# Fitting a nanobody to a helix-turn-helix domain

A methionine sits on a short loop between helices, its flexible, oily side chain among neighbours both polar and nonpolar. It marks the site explored here, on a helix-turn-helix domain protein from Eubacteriales. The binder is a nanobody of 119 residues. Every structure and binding effect below comes from computation, and nothing has been measured.

Target sequence: MKIKQDKRRFDFHDIGLAIKRAREASGMTQEQLAYIVDRAPRTIMYNENDGQHPSLNTFYQMVTMFDISVDQYFYPSKNKGTIP

Starting nanobody: QVQLQESGGGLVQAGGSLRLSCAASGTTEPPKYMGWYRQAPGKQREWVAGIFAGGILAYADFVKGRFTISRDNAKNTVFLQMNSLKPEDTAVYYCNRIPRSGWDEPDPWGKGTQVTVSS

Modelled complex:
């Protein structure tokens, strides 16, 4: 068989940092965000600082709550050299 | 561009109430997040309250149940009801959105609305 596995892994560090910046701009603490999404505060810390992946539902809650555009994190070549 | 205008500030005695308004224009969709912030003289701007998608509300610890944020989507207006006001609540109050990452430009801060609470 000549089909190869896709070995790409998503790097969450940049979007984790975007969530952190949005949370800090809103003044919300990691404890408050953790309560809202029903997770431990340490889990939020790992998502934001260490790029640890949240569950899909927690990811959805965080990015939609802060109105974070996620397209650039999945399709970075699409945005290359076009910043206005 | 979204334009934000704060109103409703004034001079009030301690224990009194004020209702602040934030009117948004220049957009066809209401912002999913809107936050209230305040800045006292000589201090950094600090977050007071936010209204998020899904009807989620959050408040800074110092609010202690005294303030309520709400929204009228039909008028694209966000409110901050401030009760049991204290002299330490004296500040210029602003509303704003969180800038989206990537290509979005941050909204400029408005002029704000002055809240002065006398003892």
């Amino acid at each position: 068989m000549k089909i190869k596995q896709d070995k790409r892994r998503f790097d969450f560090h940049d979007i984790g940092l975007a969530i952190k910046r949005a949370r800090e701009a809103s003044g919300m603490t990691q404890e408050q965000l953790a309560y809202i999404v029903d997770r431990a505060p340490r889990t939020i810390m790992y998502n934001e600082n260490d790029g640890q992946h949240p569950s899909l539902n927690t990811f959805y809650q965080m990015v939609t709550m802060f109105d974070i555009s996620v397209d650039q994190y999945f399709y970075p070549s699409k945005n290359k050299g076009t910043i206005p | 561009q979204v334009q934000l205008q704060e109103s409703g500030g004034g001079l009030v005695q301690a224990g009194g109430s004020l209702r602040l308004s934030c009117a948004a224009s220049g957009t066809t969709e209401p912002p999913k997040y809107m936050g209230w912030y305040r800045q006292a003289p000589g201090k950094q701007r600090e977050w007071v309250a936010g209204i998020f998608a899904g009807g989620i509300l959050a408040y800074a610890d110092f609010v202690k149940g005294r303030f309520t944020i709400s929204r009228d989507n039909a008028k694209n207006t966000v409110f901050l009801q401030m009760n049991s006001l204290k002299p330490e609540d004296t500040a210029v109050y602003y509303c704003n959105r969180i800038p989206r990452s990537g290509w979005d430009e941050p909204d400029p801060w408005g002029k704000g609305t002055q809240v002065t609470v006398s003892s």

Residues are numbered sequentially along each chain, not by an antibody scheme. In the starting model, the nanobody's three binding loops (CDR1, CDR2 and CDR3) and part of its framework meet the target. Each mutant changes one nanobody residue and is compared with the working design, meaning the best so far.

## Mutant 1

Q: What does p.Phe52Gln do in CDR2?

A: It brings a predicted loss. The nanobody's Phe52 lies against the target's Ser26, Met28, Met65 and Phe66, a mostly nonpolar patch. With glutamine, the model cannot place the binder reliably, so the new contacts are unknown. A polar amide is probably a poor substitute for a ring among methionines.

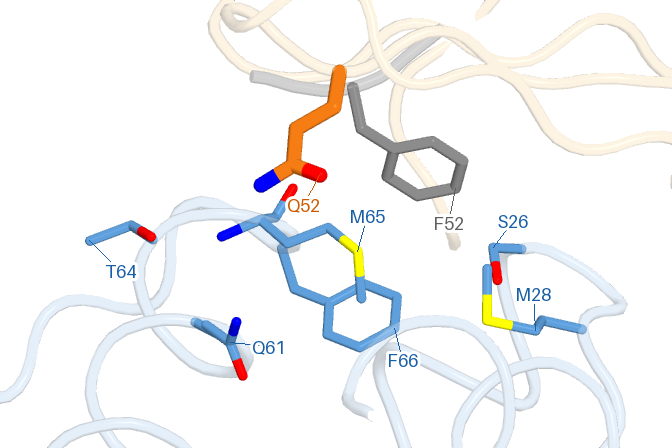
The p.Phe52Gln mutant laid onto the earlier pose, with the old side chain gray, the new one orange and target residues blue, including Ser26, Met28, Met65 and Phe66. These views use one predicted model apiece and draw its polar contacts as dashes; the text follows the consensus of the predictions, so the two can differ.

## Mutant 2

Q: How does p.Phe52Tyr compare, keeping the ring and adding a hydroxyl?

A: The result is a predicted loss, and the pose is uncertain. Tyrosine could in principle cover the same patch as phenylalanine, but its hydroxyl needs room and a hydrogen-bond partner. The space by the target's Met28, Met65 and Phe66 may offer neither.

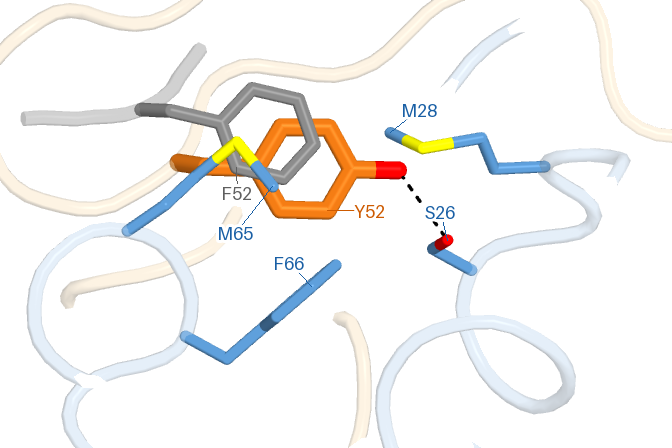
Position 52 in p.Phe52Tyr, with the target's Ser26, Met28, Met65 and Phe66.

## Mutant 3

Q: What happens with a flexible side chain, p.Phe52Met?

A: Predicted binding is about unchanged. Methionine is nonpolar and close to phenylalanine in volume, so it might mould itself to the same target surface. No dependable pose supports that idea, however, and the working design keeps Phe52.

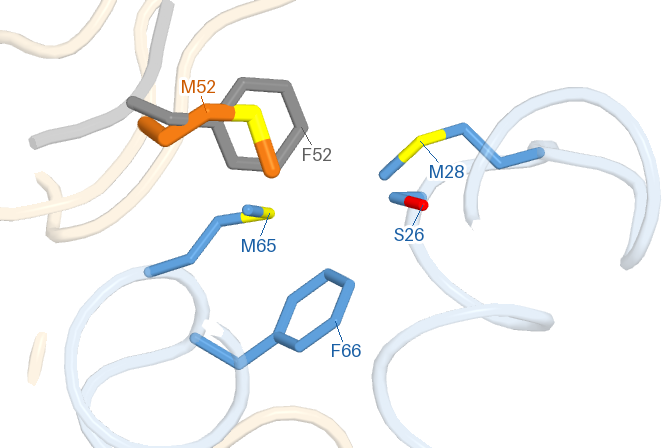
The p.Phe52Met mutation beside the target's Ser26, Met28, Met65 and Phe66.

## Mutant 4

Q: And with a branched one, p.Phe52Leu?

A: Leucine gives a predicted loss, with no trustworthy placement of the binder. Since methionine holds level, being nonpolar is apparently only part of the requirement. Leucine is shorter and forked, and may be unable to span the target patch that the ring covers.

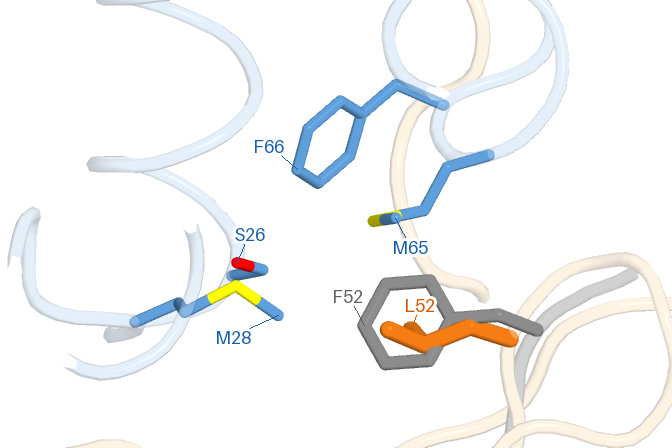
A close view of p.Phe52Leu with target residues Ser26, Met28, Met65 and Phe66.

## Mutant 5

Q: What comes of putting a positive charge into CDR1 with p.Tyr33Arg?

A: There is no clear predicted change. Tyr33 rests against the target's Ser26, whereas arginine reaches its Phe66 and forms a salt bridge with its Asp67. The nanobody's Ala53 and Pro99 also pick up contacts.

In exchange, its Lys32 stops nestling against Asp67, its Tyr37 loses a hydrogen bond to the backbone of target Ala25, and its Ile98 leaves target Ala22. These changes seem to cancel, and Tyr33 stays.

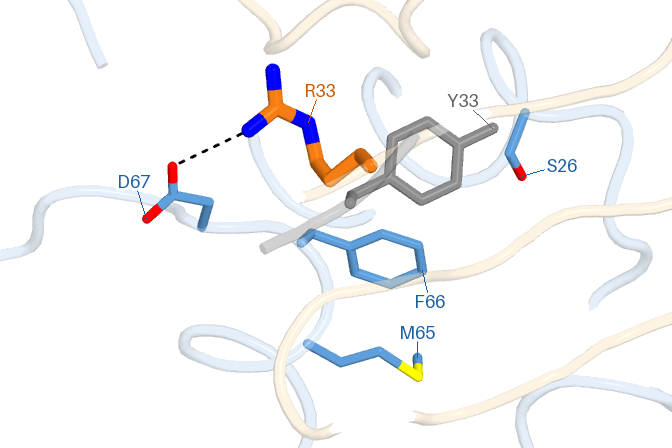
The p.Tyr33Arg mutation with the target's Ser26, Met65, Phe66 and Asp67.

## Mutant 6

Q: Does moving a side-chain branch in CDR3, with p.Ile98Leu, make a difference?

A: The prediction stays about level. Ile98 touches the target's Ala22 and Ser26, while leucine keeps Ala22 and trades Ser26 for Phe66. The salt bridge from nanobody Lys32 to target Asp67 also disappears. Either nonpolar shape seems acceptable here, and Ile98 remains.

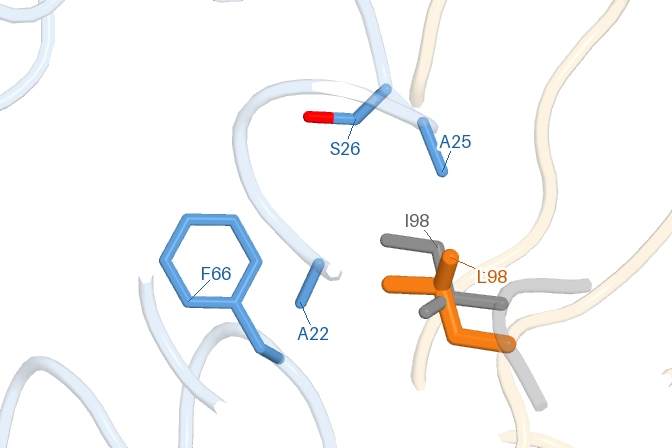
The p.Ile98Leu mutation near the target's Ala22, Ala25, Ser26 and Phe66.

## Mutant 7

Q: What follows when p.Thr28Val swaps a hydroxyl for a methyl in CDR1?

A: A predicted gain follows, and Val28 enters the working design. Neither threonine nor valine makes lasting contact with the target, but the pose shifts. The nanobody's Ala53 now meets target Met65, and its Trp103 settles against Ala22 and Ala25 on a target helix. Its Lys32 loses the salt bridge to Asp67, and its Ile98 parts from Ala22.

The benefit looks indirect, perhaps arising from how CDR1 sits, though the contacts do not reveal the cause.

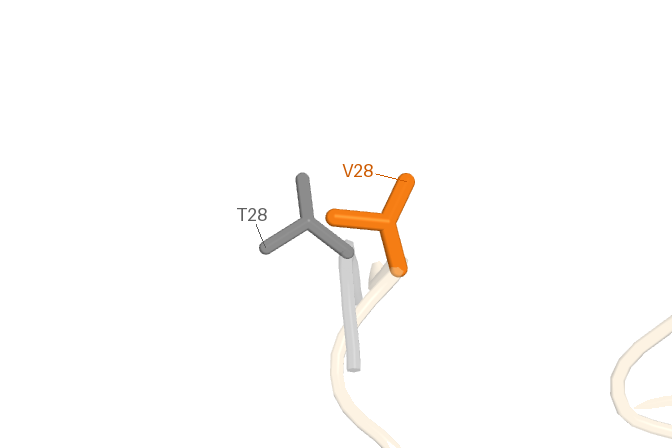
The p.Thr28Val mutation, with the old binder laid onto the new pose and no target residue close enough to draw.

## Mutant 8

Q: What is the effect of exchanging positive residues in CDR3 with p.Arg100Lys?

A: It yields neither a predicted gain nor a loss. Arg100 forms a salt bridge with the target's Asp67, which lysine only grazes. The bridge may be worth little, as is common for charge pairs that compete with water. The working design retains arginine.

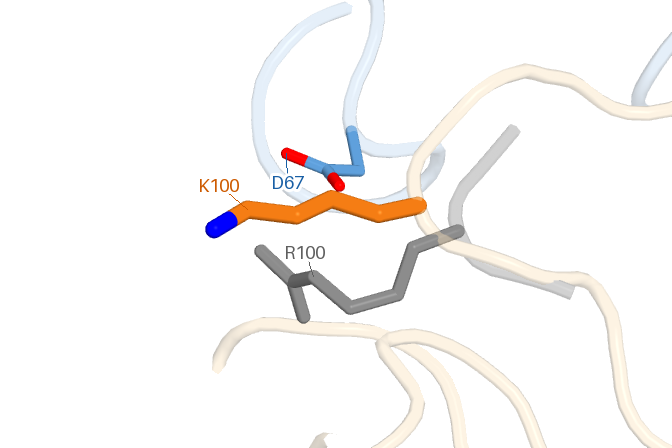
The p.Arg100Lys mutation and the target's Asp67.

## Mutant 9

Q: How does a larger ring system fare in CDR2, with p.Phe52Trp?

A: The predicted loss is large. Phenylalanine still contacts the target's Ser26, Met28, Met65 and Phe66 in the working design, but the tryptophan mutant has no reliable pose. Together with the tyrosine result, this suggests a space with little room beyond a plain phenyl ring.

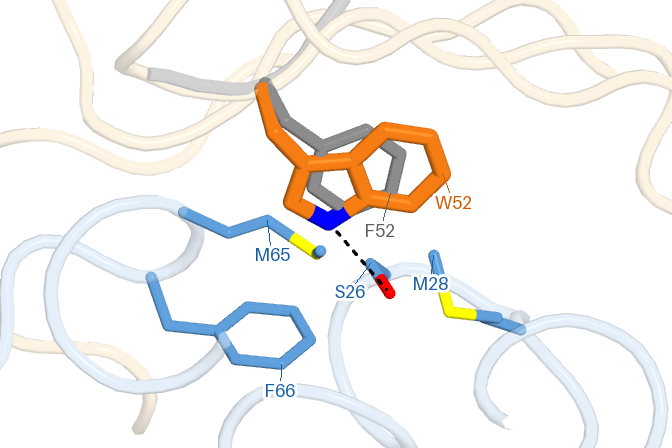
Position 52 in p.Phe52Trp, alongside the target's Ser26, Met28, Met65 and Phe66.

## Mutant 10

Q: What happens when p.Gly54Tyr adds a side chain to CDR2?

A: This is a predicted gain, and Tyr54 is carried forward. Glycine has no steady contact with the target, whereas tyrosine leans against its Thr64. The ring probably extends the interface over surface that was unused, right beside the target's Met65 and Phe66.

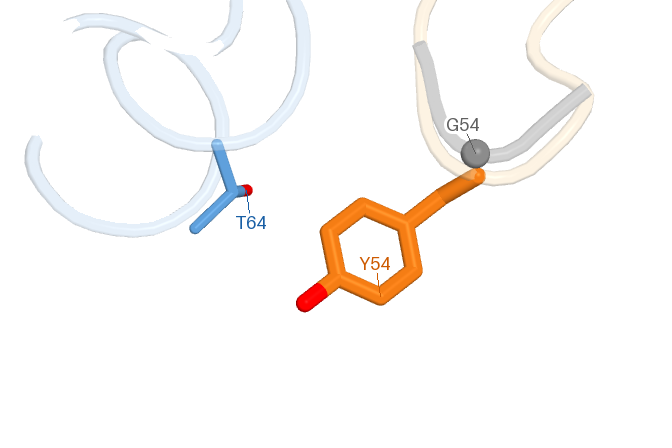
The p.Gly54Tyr mutation next to the target's Thr64.

## Mutant 11

Q: What does p.Ala58Ile do further along CDR2?

A: It causes a large predicted loss. The methyl group of Ala58 sits against the target's Ile36, and with isoleucine the binder's position becomes uncertain. Both residues are nonpolar, so size is the likely problem. Where alanine already reaches the target, a branched side chain may hold the surfaces apart.

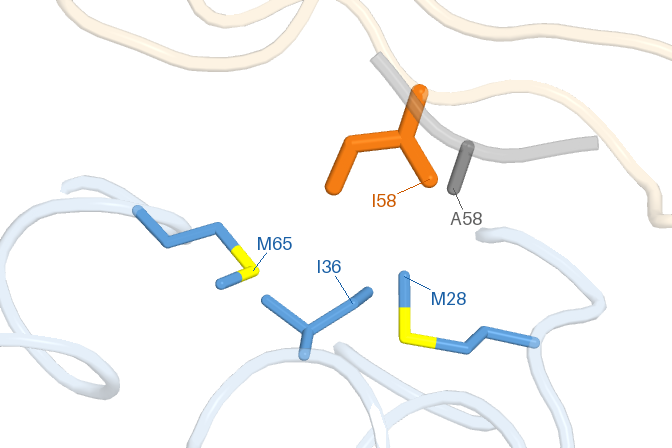
The p.Ala58Ile mutation with the target's Met28, Ile36 and Met65.

## Mutant 12

Q: How does p.Tyr54Thr, a smaller residue that keeps a hydroxyl, compare?

A: Threonine comes out as a predicted loss. Both side chains touch the target's Thr64, so the contacts alone do not explain the difference. With glycine and threonine both behind tyrosine, the broad face of the ring may be what counts. Tyr54 stays.

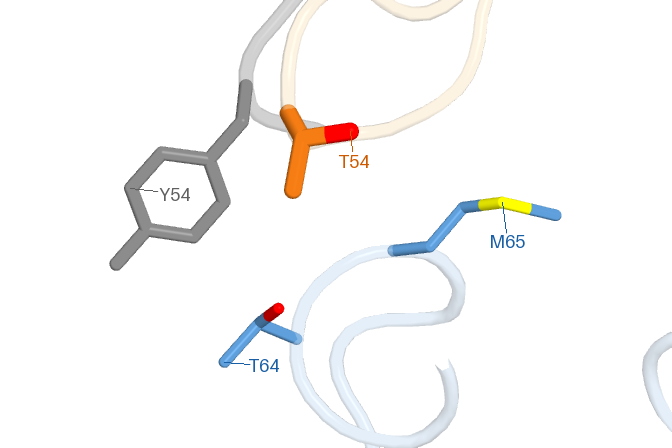
The p.Tyr54Thr mutation near the target's Thr64 and Met65.

## Mutant 13

Q: What results from an aromatic residue in CDR1, p.Lys32Tyr?

A: A loss is predicted. Lys32 lies against the target's Asp67 and donates a hydrogen bond to its backbone. Tyrosine keeps the touch but drops the bond. It also removes a positive charge beside an acidic residue, and either change could account for the result.

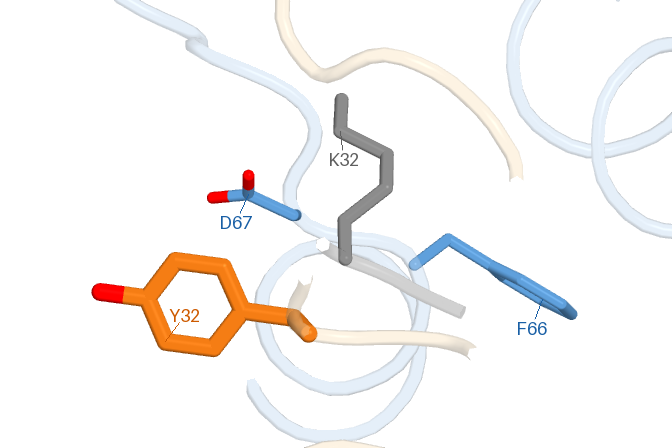
The p.Lys32Tyr mutation beside the target's Phe66 and Asp67.

## Mutant 14

Q: What does removing a negative charge from CDR3 with p.Asp107Thr do?

A: It produces a large predicted gain, and the working design takes on Thr107. Neither residue has a stable contact with the target. Elsewhere, the nanobody's Trp47 gains a backbone hydrogen bond to target Gln32, and its Tyr54 now both touches and hydrogen-bonds to target Asp67. Its Lys32 eases away from that aspartate.

The mutation may alter the shape of CDR3 or the binder's charge balance, but that is inference. The new contacts all form at other positions.

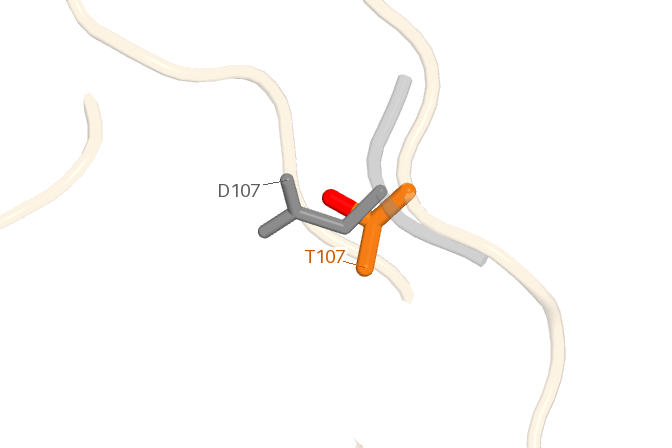
The p.Asp107Thr mutation, with the old binder laid onto the new pose and no target residue near enough to show.

## Mutant 15

Q: How does a smaller, polar ring behave in CDR2, with p.Phe52His?

A: Histidine brings a large predicted loss and leaves the pose unresolved. Phe52 now sits among the target's Met28, Met65 and Phe66, all nonpolar. Histidine's ring nitrogens would probably give up water there without finding new partners, so a flat ring alone seems insufficient.

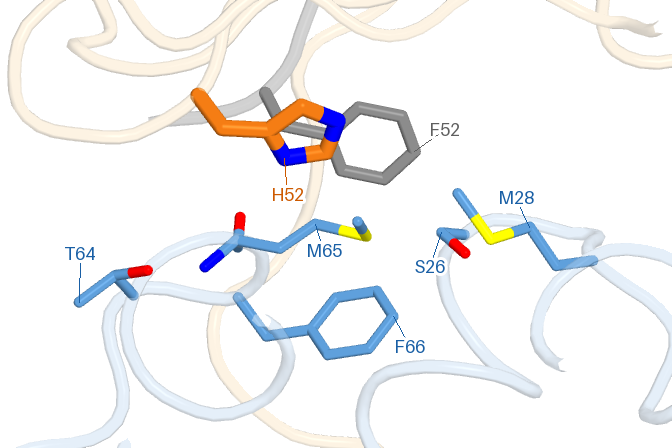
The p.Phe52His mutation among the target's Ser26, Met28, Thr64, Met65 and Phe66.

## Mutant 16

Q: What changes with p.Lys32Arg, which keeps the charge in CDR1?

A: Predicted binding hardly moves. Lys32 by now only brushes the target's Phe66 and Asp67. Arginine makes a hydrogen bond to the Asp67 backbone, while the nanobody's Trp103 loses contact with target Ser26. Either positive residue appears acceptable, and lysine is kept.

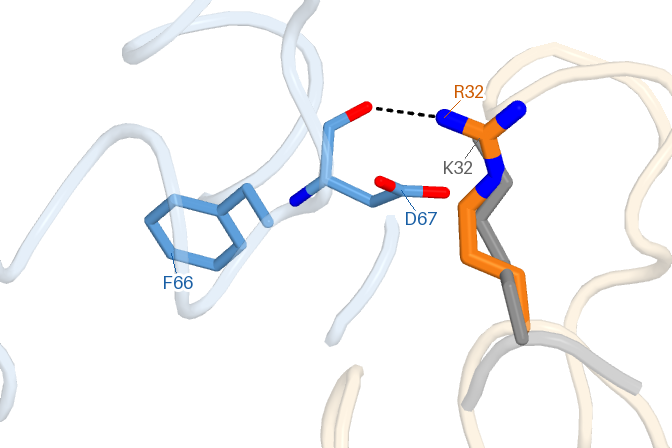
The p.Lys32Arg mutation with the target's Phe66 and Asp67.

## Mutant 17

Q: What is the outcome of adding a ring to CDR2 with p.Ala53Phe?

A: The outcome is a large predicted loss. Like alanine, phenylalanine makes a backbone-to-backbone hydrogen bond with the target's Met65 and touches its Asp67. The nanobody even gains contacts, from Lys32 to Asp67 and through a salt bridge between its Asp104 and target Arg21.

However, nanobody Trp47 loses its hydrogen bond to target Gln32 and its contact with Ile36, and Tyr54 loses its bond to Asp67. The extra bulk may nudge the binder out of these interactions, two of which arrived with p.Asp107Thr.

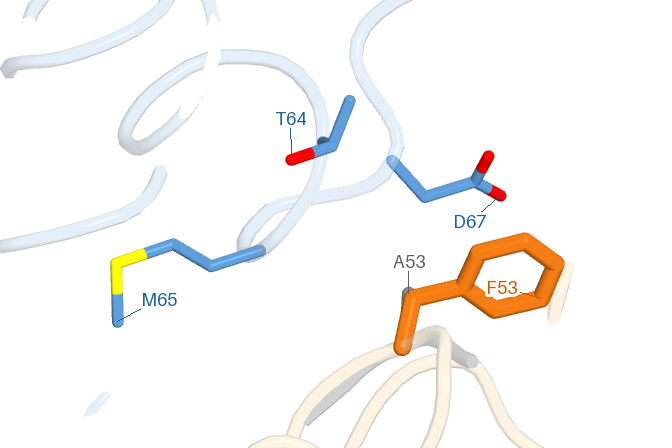
The p.Ala53Phe mutation near the target's Thr64, Met65 and Asp67.

## Mutant 18

Q: What happens when p.Ile56Asn makes a CDR2 position polar?

A: A large loss is predicted. Ile56 rests on the target's Met65, while asparagine finds no lasting contact. The nanobody's Trp47 also loses its bond to target Gln32, and its Asp61 slips off target Tyr35. Nonpolar cover for Met65 plausibly helps steady this whole side of the interface.

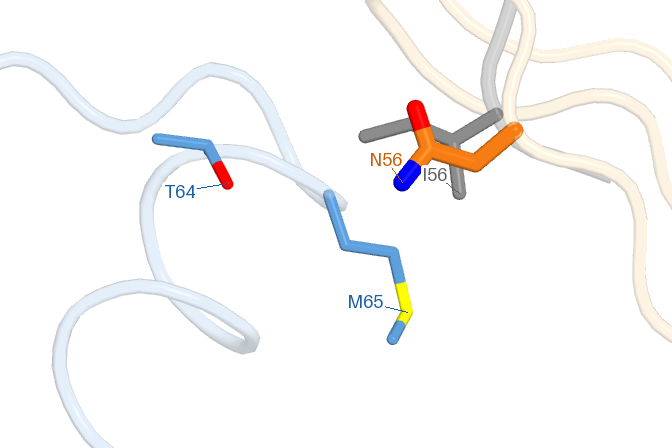
The p.Ile56Asn mutation beside the target's Thr64 and Met65.

## Mutant 19

Q: What does trimming a CDR2 side chain to a methyl, p.Phe52Ala, do?

A: It gives a large predicted loss, with no credible pose. Alanine is probably too short to replace the ring's contacts with the target's Met28, Met65 and Phe66, and would leave a gap between them. Phe52 stays.

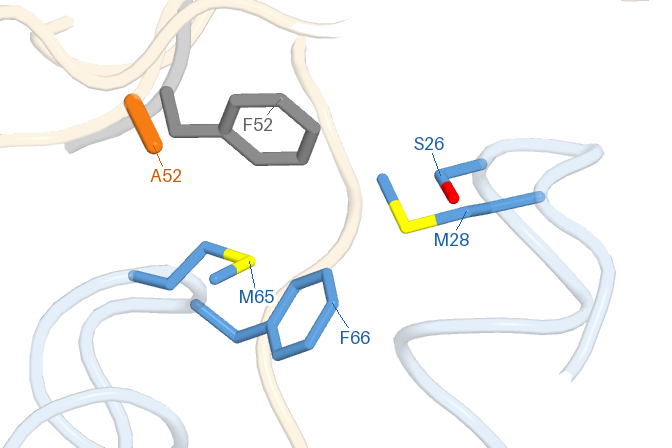
The p.Phe52Ala mutation with the target's Ser26, Met28, Met65 and Phe66.

## The resulting design

The best design overall is mutant 14, which carries p.Thr28Val, p.Gly54Tyr and p.Asp107Thr. It shows a large predicted gain over the start, and its modelled interface is moderately confident.

Final nanobody: QVQLQESGGGLVQAGGSLRLSCAASGTVEPPKYMGWYRQAPGKQREWVAGIFAYGILAYADFVKGRFTISRDNAKNTVFLQMNSLKPEDTAVYYCNRIPRSGWDEPTPWGKGTQVTVSS

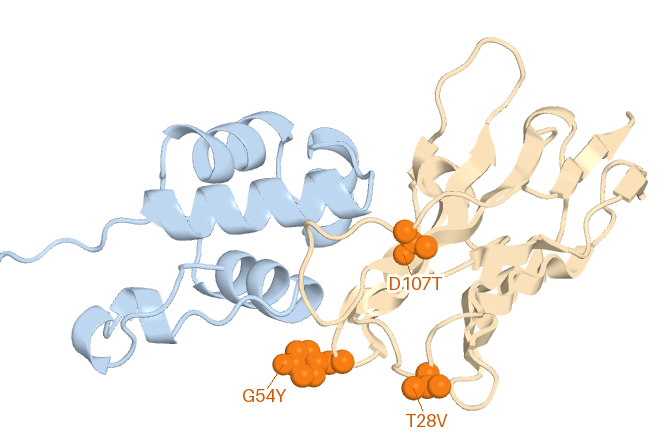
The whole final complex, with the target pale blue, the binder pale orange and the side chains that differ from the start as orange spheres.

## What this target wants from a binder

Above all, the predictions favor a well-fitted nonpolar side chain against the target's Met28, Met65 and Phe66. Phenylalanine at binder position 52 supplies it, and only methionine keeps pace, with an uncertain pose. Around it, they favor nonpolar Ile56 on target Met65, a broad Tyr54 reaching Thr64 and Asp67, and small alanines at positions 53 and 58.

In the final model, the binder's Trp47 lies against the target's Met28, Gln32 and Ile36, and its Trp103 covers Ala22, Ala25, Ser26 and Phe66. Its Tyr37 and Asp61 hydrogen-bond to the target's Ser26 backbone and Tyr35, respectively. These binder positions were not varied, so their importance is inferred from the structure alone.

There is more freedom at binder positions 33, 98 and 100, and position 32 accepts lysine or arginine. Salt bridges to target Asp67 come and go without tracking predicted binding. Away from the contact surface, the predictions favor Val28 and especially Thr107 in the binder.

They argue against polar, shorter or larger residues at binder position 52, bulk at 53 or 58, glycine or threonine at 54, asparagine at 56 and tyrosine at 32.